Client: My nanobody covers a stretch of beta strands and neighbouring loops on a DUF4249 family protein from Larkinella.

The target is: MKLKKYFILVFISLLGGCADRSFWVDDVSEKQTFIVKKSSPIPMIDPLVKVYVKGYLDGKALVYIPNGPGIIDDFYTIKLNKGYIKKGLSRAFTYQQFSIVYQPITAKSGHLEIDVDAP

The starting nanobody is: QVQLVESGGGVVQTGDSLMLSCTVSGHTSDILASGWFRQTPRKQREFVAAITTILNDTIYGNSVKGRFTVSRDNAKNMVYLRMNSLKPEDTAVYFCAVIVRFNIRVNRAENYNYWGQGTQVTVSS

Backbone model:
């Protein structure tokens, strides 16, 4: 009885937590903004936001989480250089709603995928 | 459940400025971003500008960056597009739209849930 209840809760949690968010940056020469909501309404359960970026760029760009108007905080920023990209960050971030911004610097062409885990 | 009405369109000259307004009414508490798009008969609907409700982050299409400014007045449920240094290429029907769903890209027209009927802007040579 107890074991079945715990298996059901774990199974439901895994299914609900496995649906992650992927964004394709379809024009790496333009700034793009993605609106994200945490999966859990309770911020203290899992404050970690993980952002993972993969692809290729012909120049530099940033991927960041804004935490103030017009502010790019290095702590919440992934710096991307020319070439193949496989980079990420994991940071405590307690806001339930936030943006992820792709900002080109010198990048003009390429392809990029941004994966977000915000439980 | 959200109604959007654009105003402020008209006929202007090259180099002029114009401000469009979007009156937002109905169930506005779920709005996450407000955007402006434009449409000409020959082309697909083009992204112009958007502003998020979270931090008032702004984003602009490359063709209008540096010339157009998007803003909002939360107390009045208004969204504005200030258009400076207008060119004949800016001639279009301008639409206001809003996003009410998360986990979504702000730059894409198919992600917008509610749309206004549009306002014509014509820029003469």
């Amino acid at each position: 009885m107890k074991l079945k209840k715990y298996f059901i809760l774990v199974f439901i949690s895994l299914l609900g937590g496995c649906a992650d968010r992927s964004f394709w940056v379809d024009d790496v020469s333009e700034k793009q903004t993605f609106i994200v909501k945490k999966s859990s309404p309770i911020p203290m359960i899992d404050p970690l936001v993980k952002v993972y970026v993969k692809g290729y760029l012909d120049g530099k760009a940033l991927v960041y989480i804004p935490n103030g108007p017009g502010i790019i905080d290095d702590f919440y920023t992934i710096k991307l250089n020319k070439g193949y990209i496989k980079k990420g960050l994991s940071r405590a971030f307690t806001y339930q709603q936030f943006s992820i911004v792709y900002q080109p610097i010198t990048a003009k062409s390429g392809h990029l995928e941004i994966d977000v885990d915000a439980p | 459940q959200v109604q959007l009405v654009e105003s402020g369109g008209g006929v202007v000259q090259t180099g002029d400025s114009l401000m469009l307004s979007c009156t937002v009414s109905g169930h506005t508490s779920d709005i996450l971003a407000s955007g402006w798009f434009r449409q000409t008969p020959r082309k697909q609907r083009e992204f112009v500008a958007a502003i998020t409700t979270i931090l008032n982050d702004t984003i602009y299409g490359n063709s209008v960056k540096g010339r157009f400014t998007v803003s909002r007045d939360n107390a009045k449920n208004m969204v504005y597009l200030r258009m400076n240094s207008l060119k004949p290429e800016d001639t279009a029907v301008y639409f206001c739209a809003v996003i009410v769903r998360f986990n979504i890209r702000v730059n894409r027209a198919e992600n917008y849930n509610y749309w206004g009927q549009g306002t014509q802007v014509t820029v003469s040579s």

Consultant: All structures and binding outcomes here are computed, not measured. Numbering is sequential along each chain, without an antibody scheme. Each design makes swaps in the baseline, the best nanobody so far, and is compared with it.

Client: In CDR3, I104 shares a backbone hydrogen bond with target I35. Does I104R compromise recognition of the target?

Consultant: Yes, predicted recognition is severely compromised. No reliable bound arrangement emerges. A long, charged side chain probably fits poorly where the backbones pair.

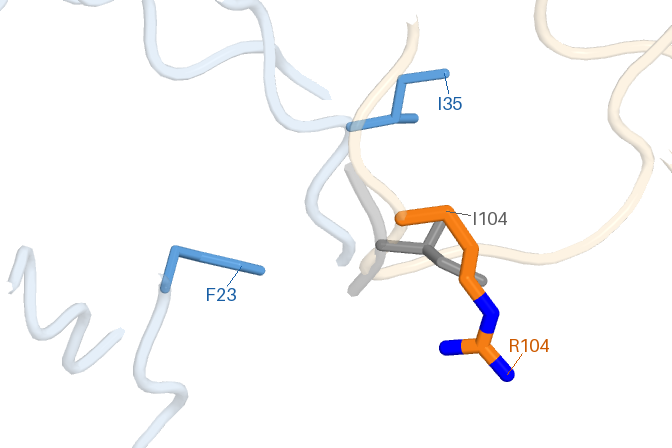
I104R near target F23 and I35, with the old side chain gray, the new one orange and target residues blue. Dashes in these pictures mark polar contacts in a single prediction; the text follows the consensus of the predictions, so the two can differ.

Client: In CDR2, L55 rests against target loop residues P66, N67 and G68. Can L55Q out-bind the baseline?

Consultant: No, it is predicted to fall short. Glutamine hydrogen-bonds to target S99 and the P66 backbone and touches P66 and F98, but leaves N67 and G68. The polar bonds apparently cannot replace leucine's fit against the loop.

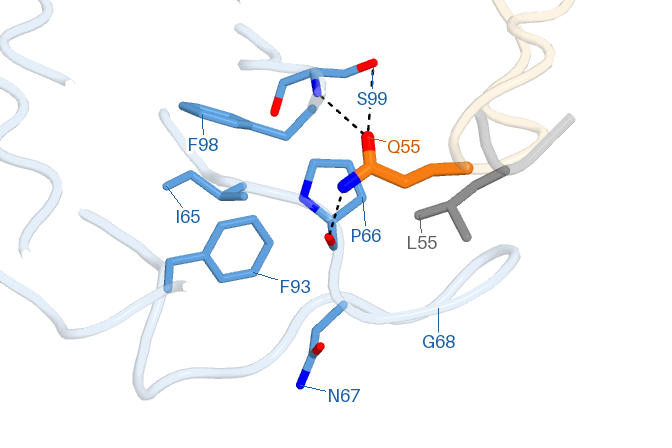
L55Q near target P66, N67, G68, F98 and S99.

Client: Its neighbour I54 touches target Q97 and F98. What does I54V do to binding?

Consultant: It weakens predicted binding. Valine keeps only Q97, and despite new contacts elsewhere, binder L55 loses target P66 and G68 while binder T58 loses its bond to target K31. The shorter side chain may let CDR2 shift.

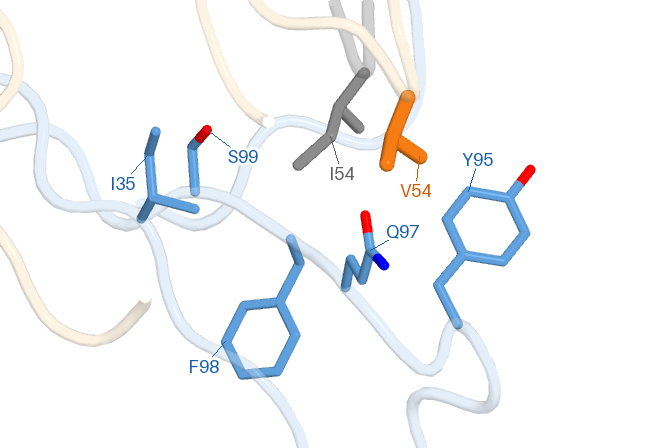
I54V near target Y95, Q97 and F98.

Client: F102 in CDR3 lies against target I35, K37 and Q97. Does F102W compromise recognition?

Consultant: No, modelled recognition is essentially unaffected. Tryptophan keeps those contacts and adds target V36, suggesting room for a larger ring but little reward. F102 stays.

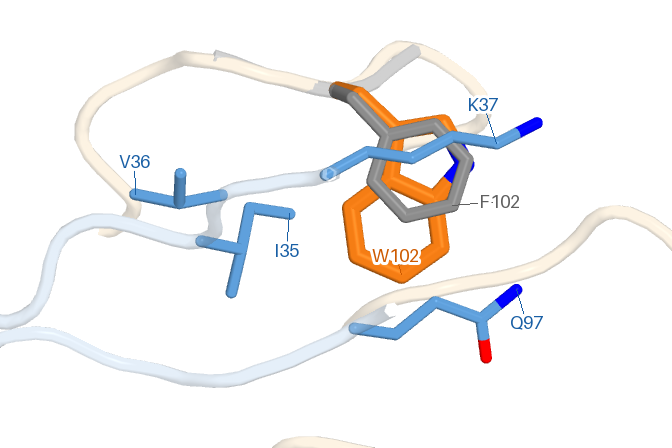
F102W near target I35, V36, K37 and Q97.

Client: Back to I54, which meets target Q97 and F98. Can I54H out-bind the baseline?

Consultant: No, the prediction is a tie, so I54 stays. Histidine only grazes Q97, and the contacts don't explain why that costs so little.

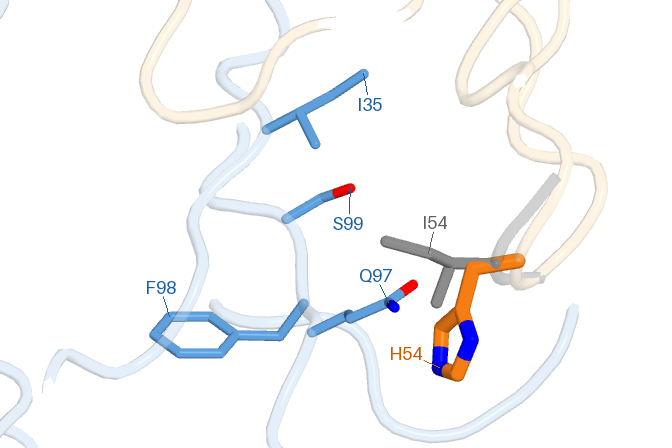
I54H near target Q97 and F98.

Client: What does I104V do to binding, at the position whose backbone pairs with target I35?

Consultant: It strengthens predicted binding and joins the baseline. The backbone bond persists, binder L55 gains target P69, and binder D57 gains a hydrogen bond to target T33. Valine suits strands, and being smaller may help the nanobody settle.

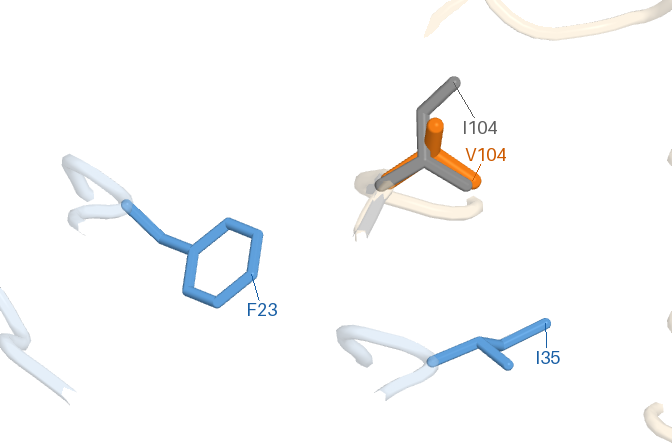
I104V near target F23 and I35.

Client: F102 now touches target I35, V36, K37 and Q97, while V104 pairs with I35. Does F102Q/V104N compromise recognition?

Consultant: Yes, the predicted loss is large, and no dependable complex appears. Two polar replacements probably undermine a nonpolar part of the interface, though their effects can't be separated.

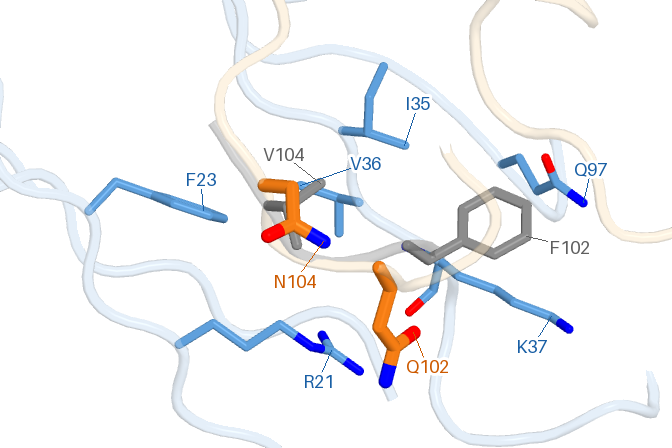
F102Q/V104N near target F23, I35, V36, K37 and Q97.

Client: I59 in CDR2 contacts target K31 and T33, and F102 covers the patch around target I35. Can I59F/F102M out-bind the baseline?

Consultant: No, it is predicted to fall far short, with no trustworthy placement on the target. Crowding at 59, losing the ring at 102, or both could be responsible.

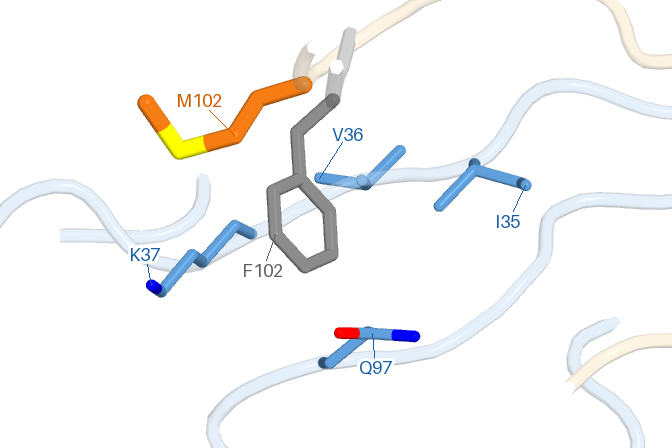
F102M near target I35, V36, K37 and Q97.

Client: R108 in CDR3 forms a salt bridge with target D26, and F102 occupies that same patch. What does F102L/R108H do to binding?

Consultant: It greatly weakens predicted binding, leaving the bound position uncertain. Leucine lacks the ring, and histidine is shorter than arginine and mostly neutral, so either swap could be costly.

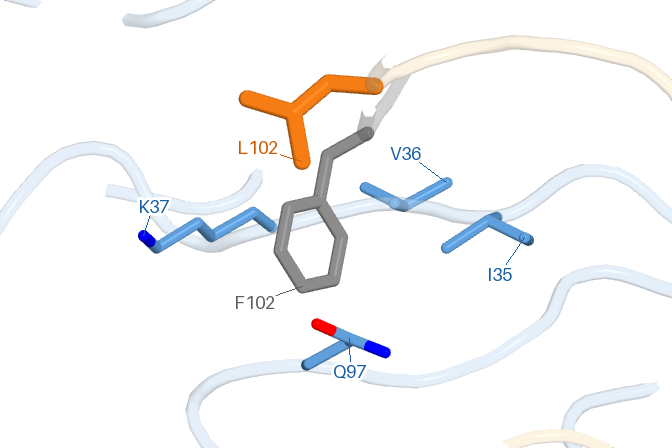
F102L near target I35, V36, K37 and Q97.

Client: Does F102N alone, replacing the ring against target I35, V36, K37 and Q97, compromise recognition?

Consultant: Yes, modelled recognition suffers badly. Asparagine retains only K37, touching it and bonding to its backbone, and binder L55 moves off target P66, N67 and G68 toward Y95. This isolates position 102 and suggests that its broad aromatic face anchors the interface.

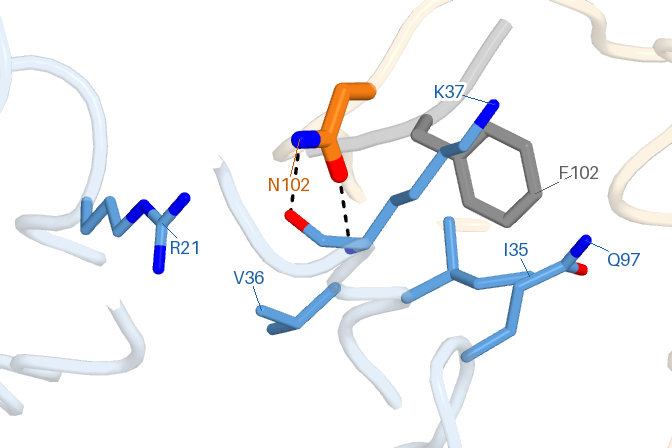
F102N near target R21, I35, K37 and Q97.

Client: Can I54F, putting a ring where isoleucine meets target Q97 and F98, out-bind the baseline?

Consultant: No, it ties in the predictions and isn't kept. Phenylalanine touches target Y95 and F98, while binder D57 loses its bond to target T33. The gains and losses may cancel.

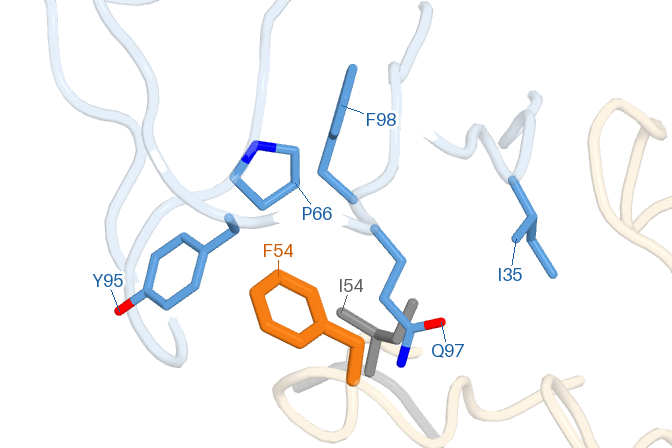
I54F near target Y95, Q97 and F98.

Client: In CDR2, N56 has no lasting target contact, and I59 touches target K31 and T33. What does N56D/I59L do to binding?

Consultant: It strengthens computed binding, and both swaps carry forward. D56 still has no consistent partner, while L59 keeps both contacts and adds target Q32. Leucine's shape or the added negative charge might help, but neither is tried alone.

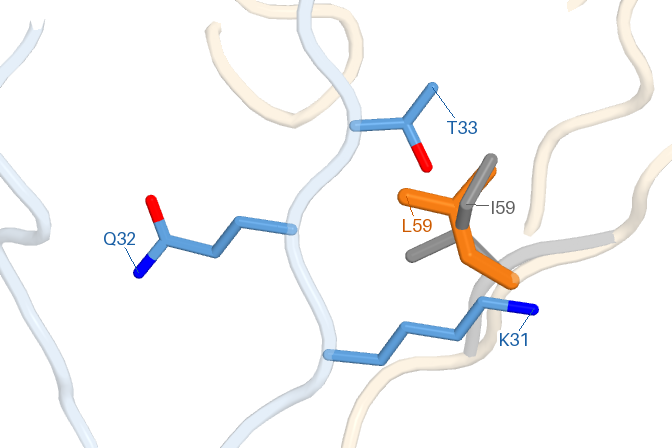
I59L near target K31, Q32 and T33.

Client: Does I54G, removing the side chain that meets target Q97 and F98, compromise recognition?

Consultant: Yes, predicted recognition is compromised. Glycine makes no sustained contact. Since valine also loses while histidine and phenylalanine tie, this position seems to need a minimum of bulk.

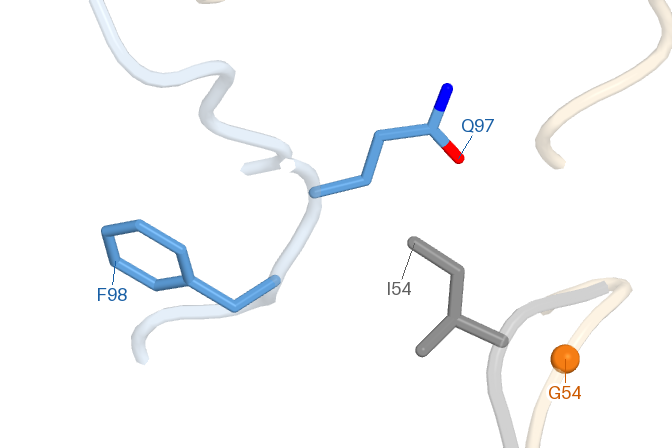
I54G near target Q97 and F98.

Client: R105 in CDR3 forms a salt bridge with target D26, bonds to the W24 backbone and leans on F34. Can R105N out-bind the baseline?

Consultant: Yes, it is predicted to, and it becomes the baseline. Asparagine keeps F34 and trades the other links for a hydrogen bond to target Q32. Perhaps the flexible, charged arginine costs more to immobilize and strip of water than its bonds repay.

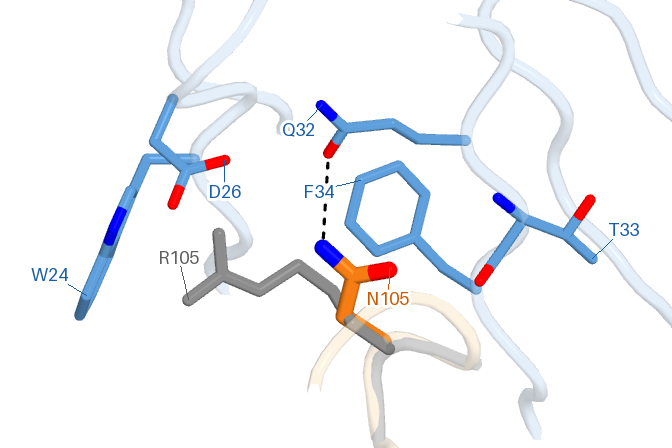
R105N near target W24, D26, Q32 and F34.

Client: Next along CDR3, V106 pairs backbones with target T33 and touches T33 and I35. What does V106T do to binding?

Consultant: It weakens expected binding. Threonine keeps those contacts and adds a bond to the T33 backbone, but binder N107 loses its own bond there. The hydroxyl may compete with N107 and suit nonpolar I35 less well than a methyl.

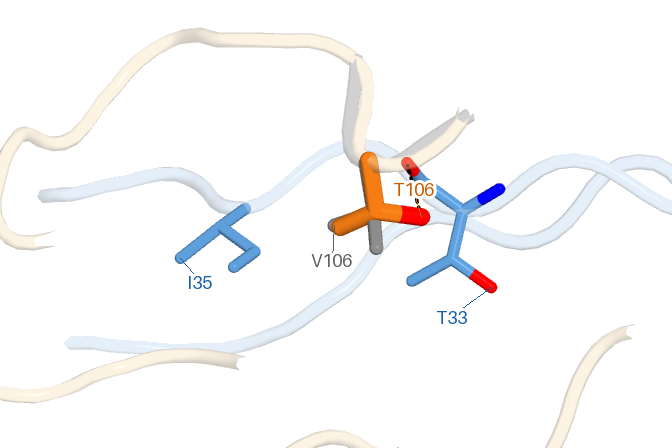
V106T near target T33 and I35.

Client: T58 in CDR2 hydrogen-bonds through its backbone to target K31. Does T58E compromise recognition?

Consultant: No, predicted recognition is about the same, and T58 stays. Glutamate keeps the backbone bond, which probably depends little on the side chain.

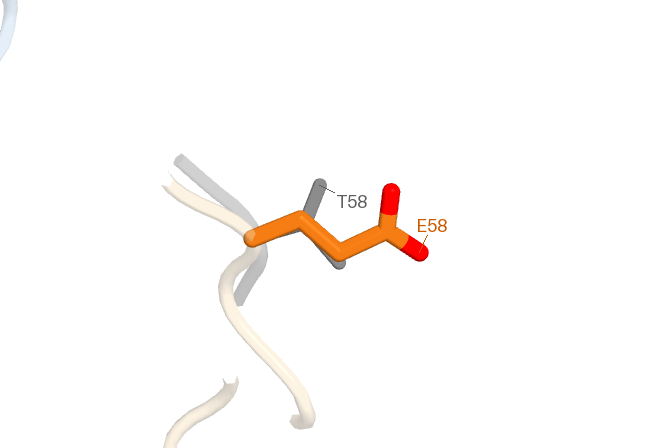
T58E, with no target residue near enough to draw.

Client: N105 bonds to target Q32 and touches F34. Can N105V out-bind the baseline?

Consultant: No, it is a computed tie, so N105 stays. Valine gives up the Q32 bond and nestles against target F23 and F34, while binder R108 gains a bond to the target's W24 backbone. These gains plausibly offset the loss.

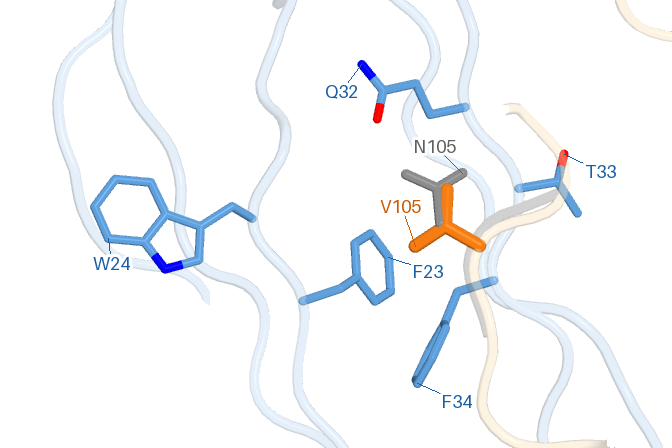
N105V near target F23, W24, Q32 and F34.

Client: Which design is best overall?

Consultant: The one carrying N56D/I59L/I104V/R105N. It is predicted to bind far better than the start, with a confidently modelled interface.

Its sequence is: QVQLVESGGGVVQTGDSLMLSCTVSGHTSDILASGWFRQTPRKQREFVAAITTILDDTLYGNSVKGRFTVSRDNAKNMVYLRMNSLKPEDTAVYFCAVIVRFNVNVNRAENYNYWGQGTQVTVSS

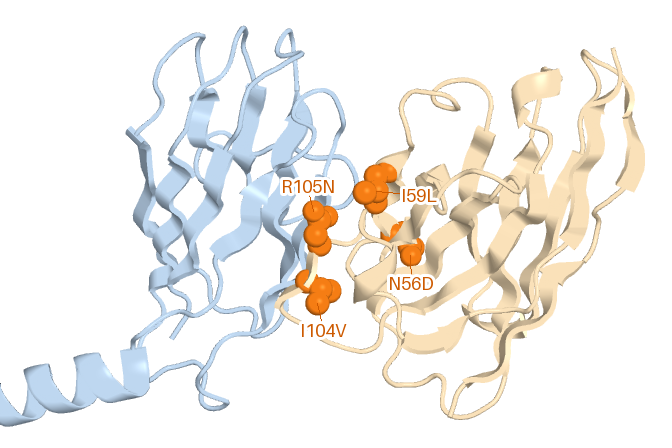
The final complex, with the target pale blue, the binder pale orange and side chains that differ from the start as orange spheres.

Client: So what does this target want from a binder?

Consultant: The predictions favor a CDR3 that pairs with the target strand at T33 and I35 through the backbones of binder positions 103, 104 and 106. They prefer valine at 104 and 106, and phenylalanine or tryptophan at 102. At 105, a compact neutral residue, asparagine or valine, is preferred to arginine despite the lost salt bridge. Binder R108 retains its bridge to target D26, though no design isolates its value.

In CDR2, they favor leucine at 55 against the target's P66 to P69 loop, at least isoleucine's bulk at 54, and D56 together with L59. Position 58 accepts threonine or glutamate.

They argue against losing the ring at 102, placing arginine at 104, or shrinking 54. They also disfavor glutamine at 55 and threonine at 106, where replacing a nonpolar side chain brings new hydrogen bonds yet weaker predicted binding.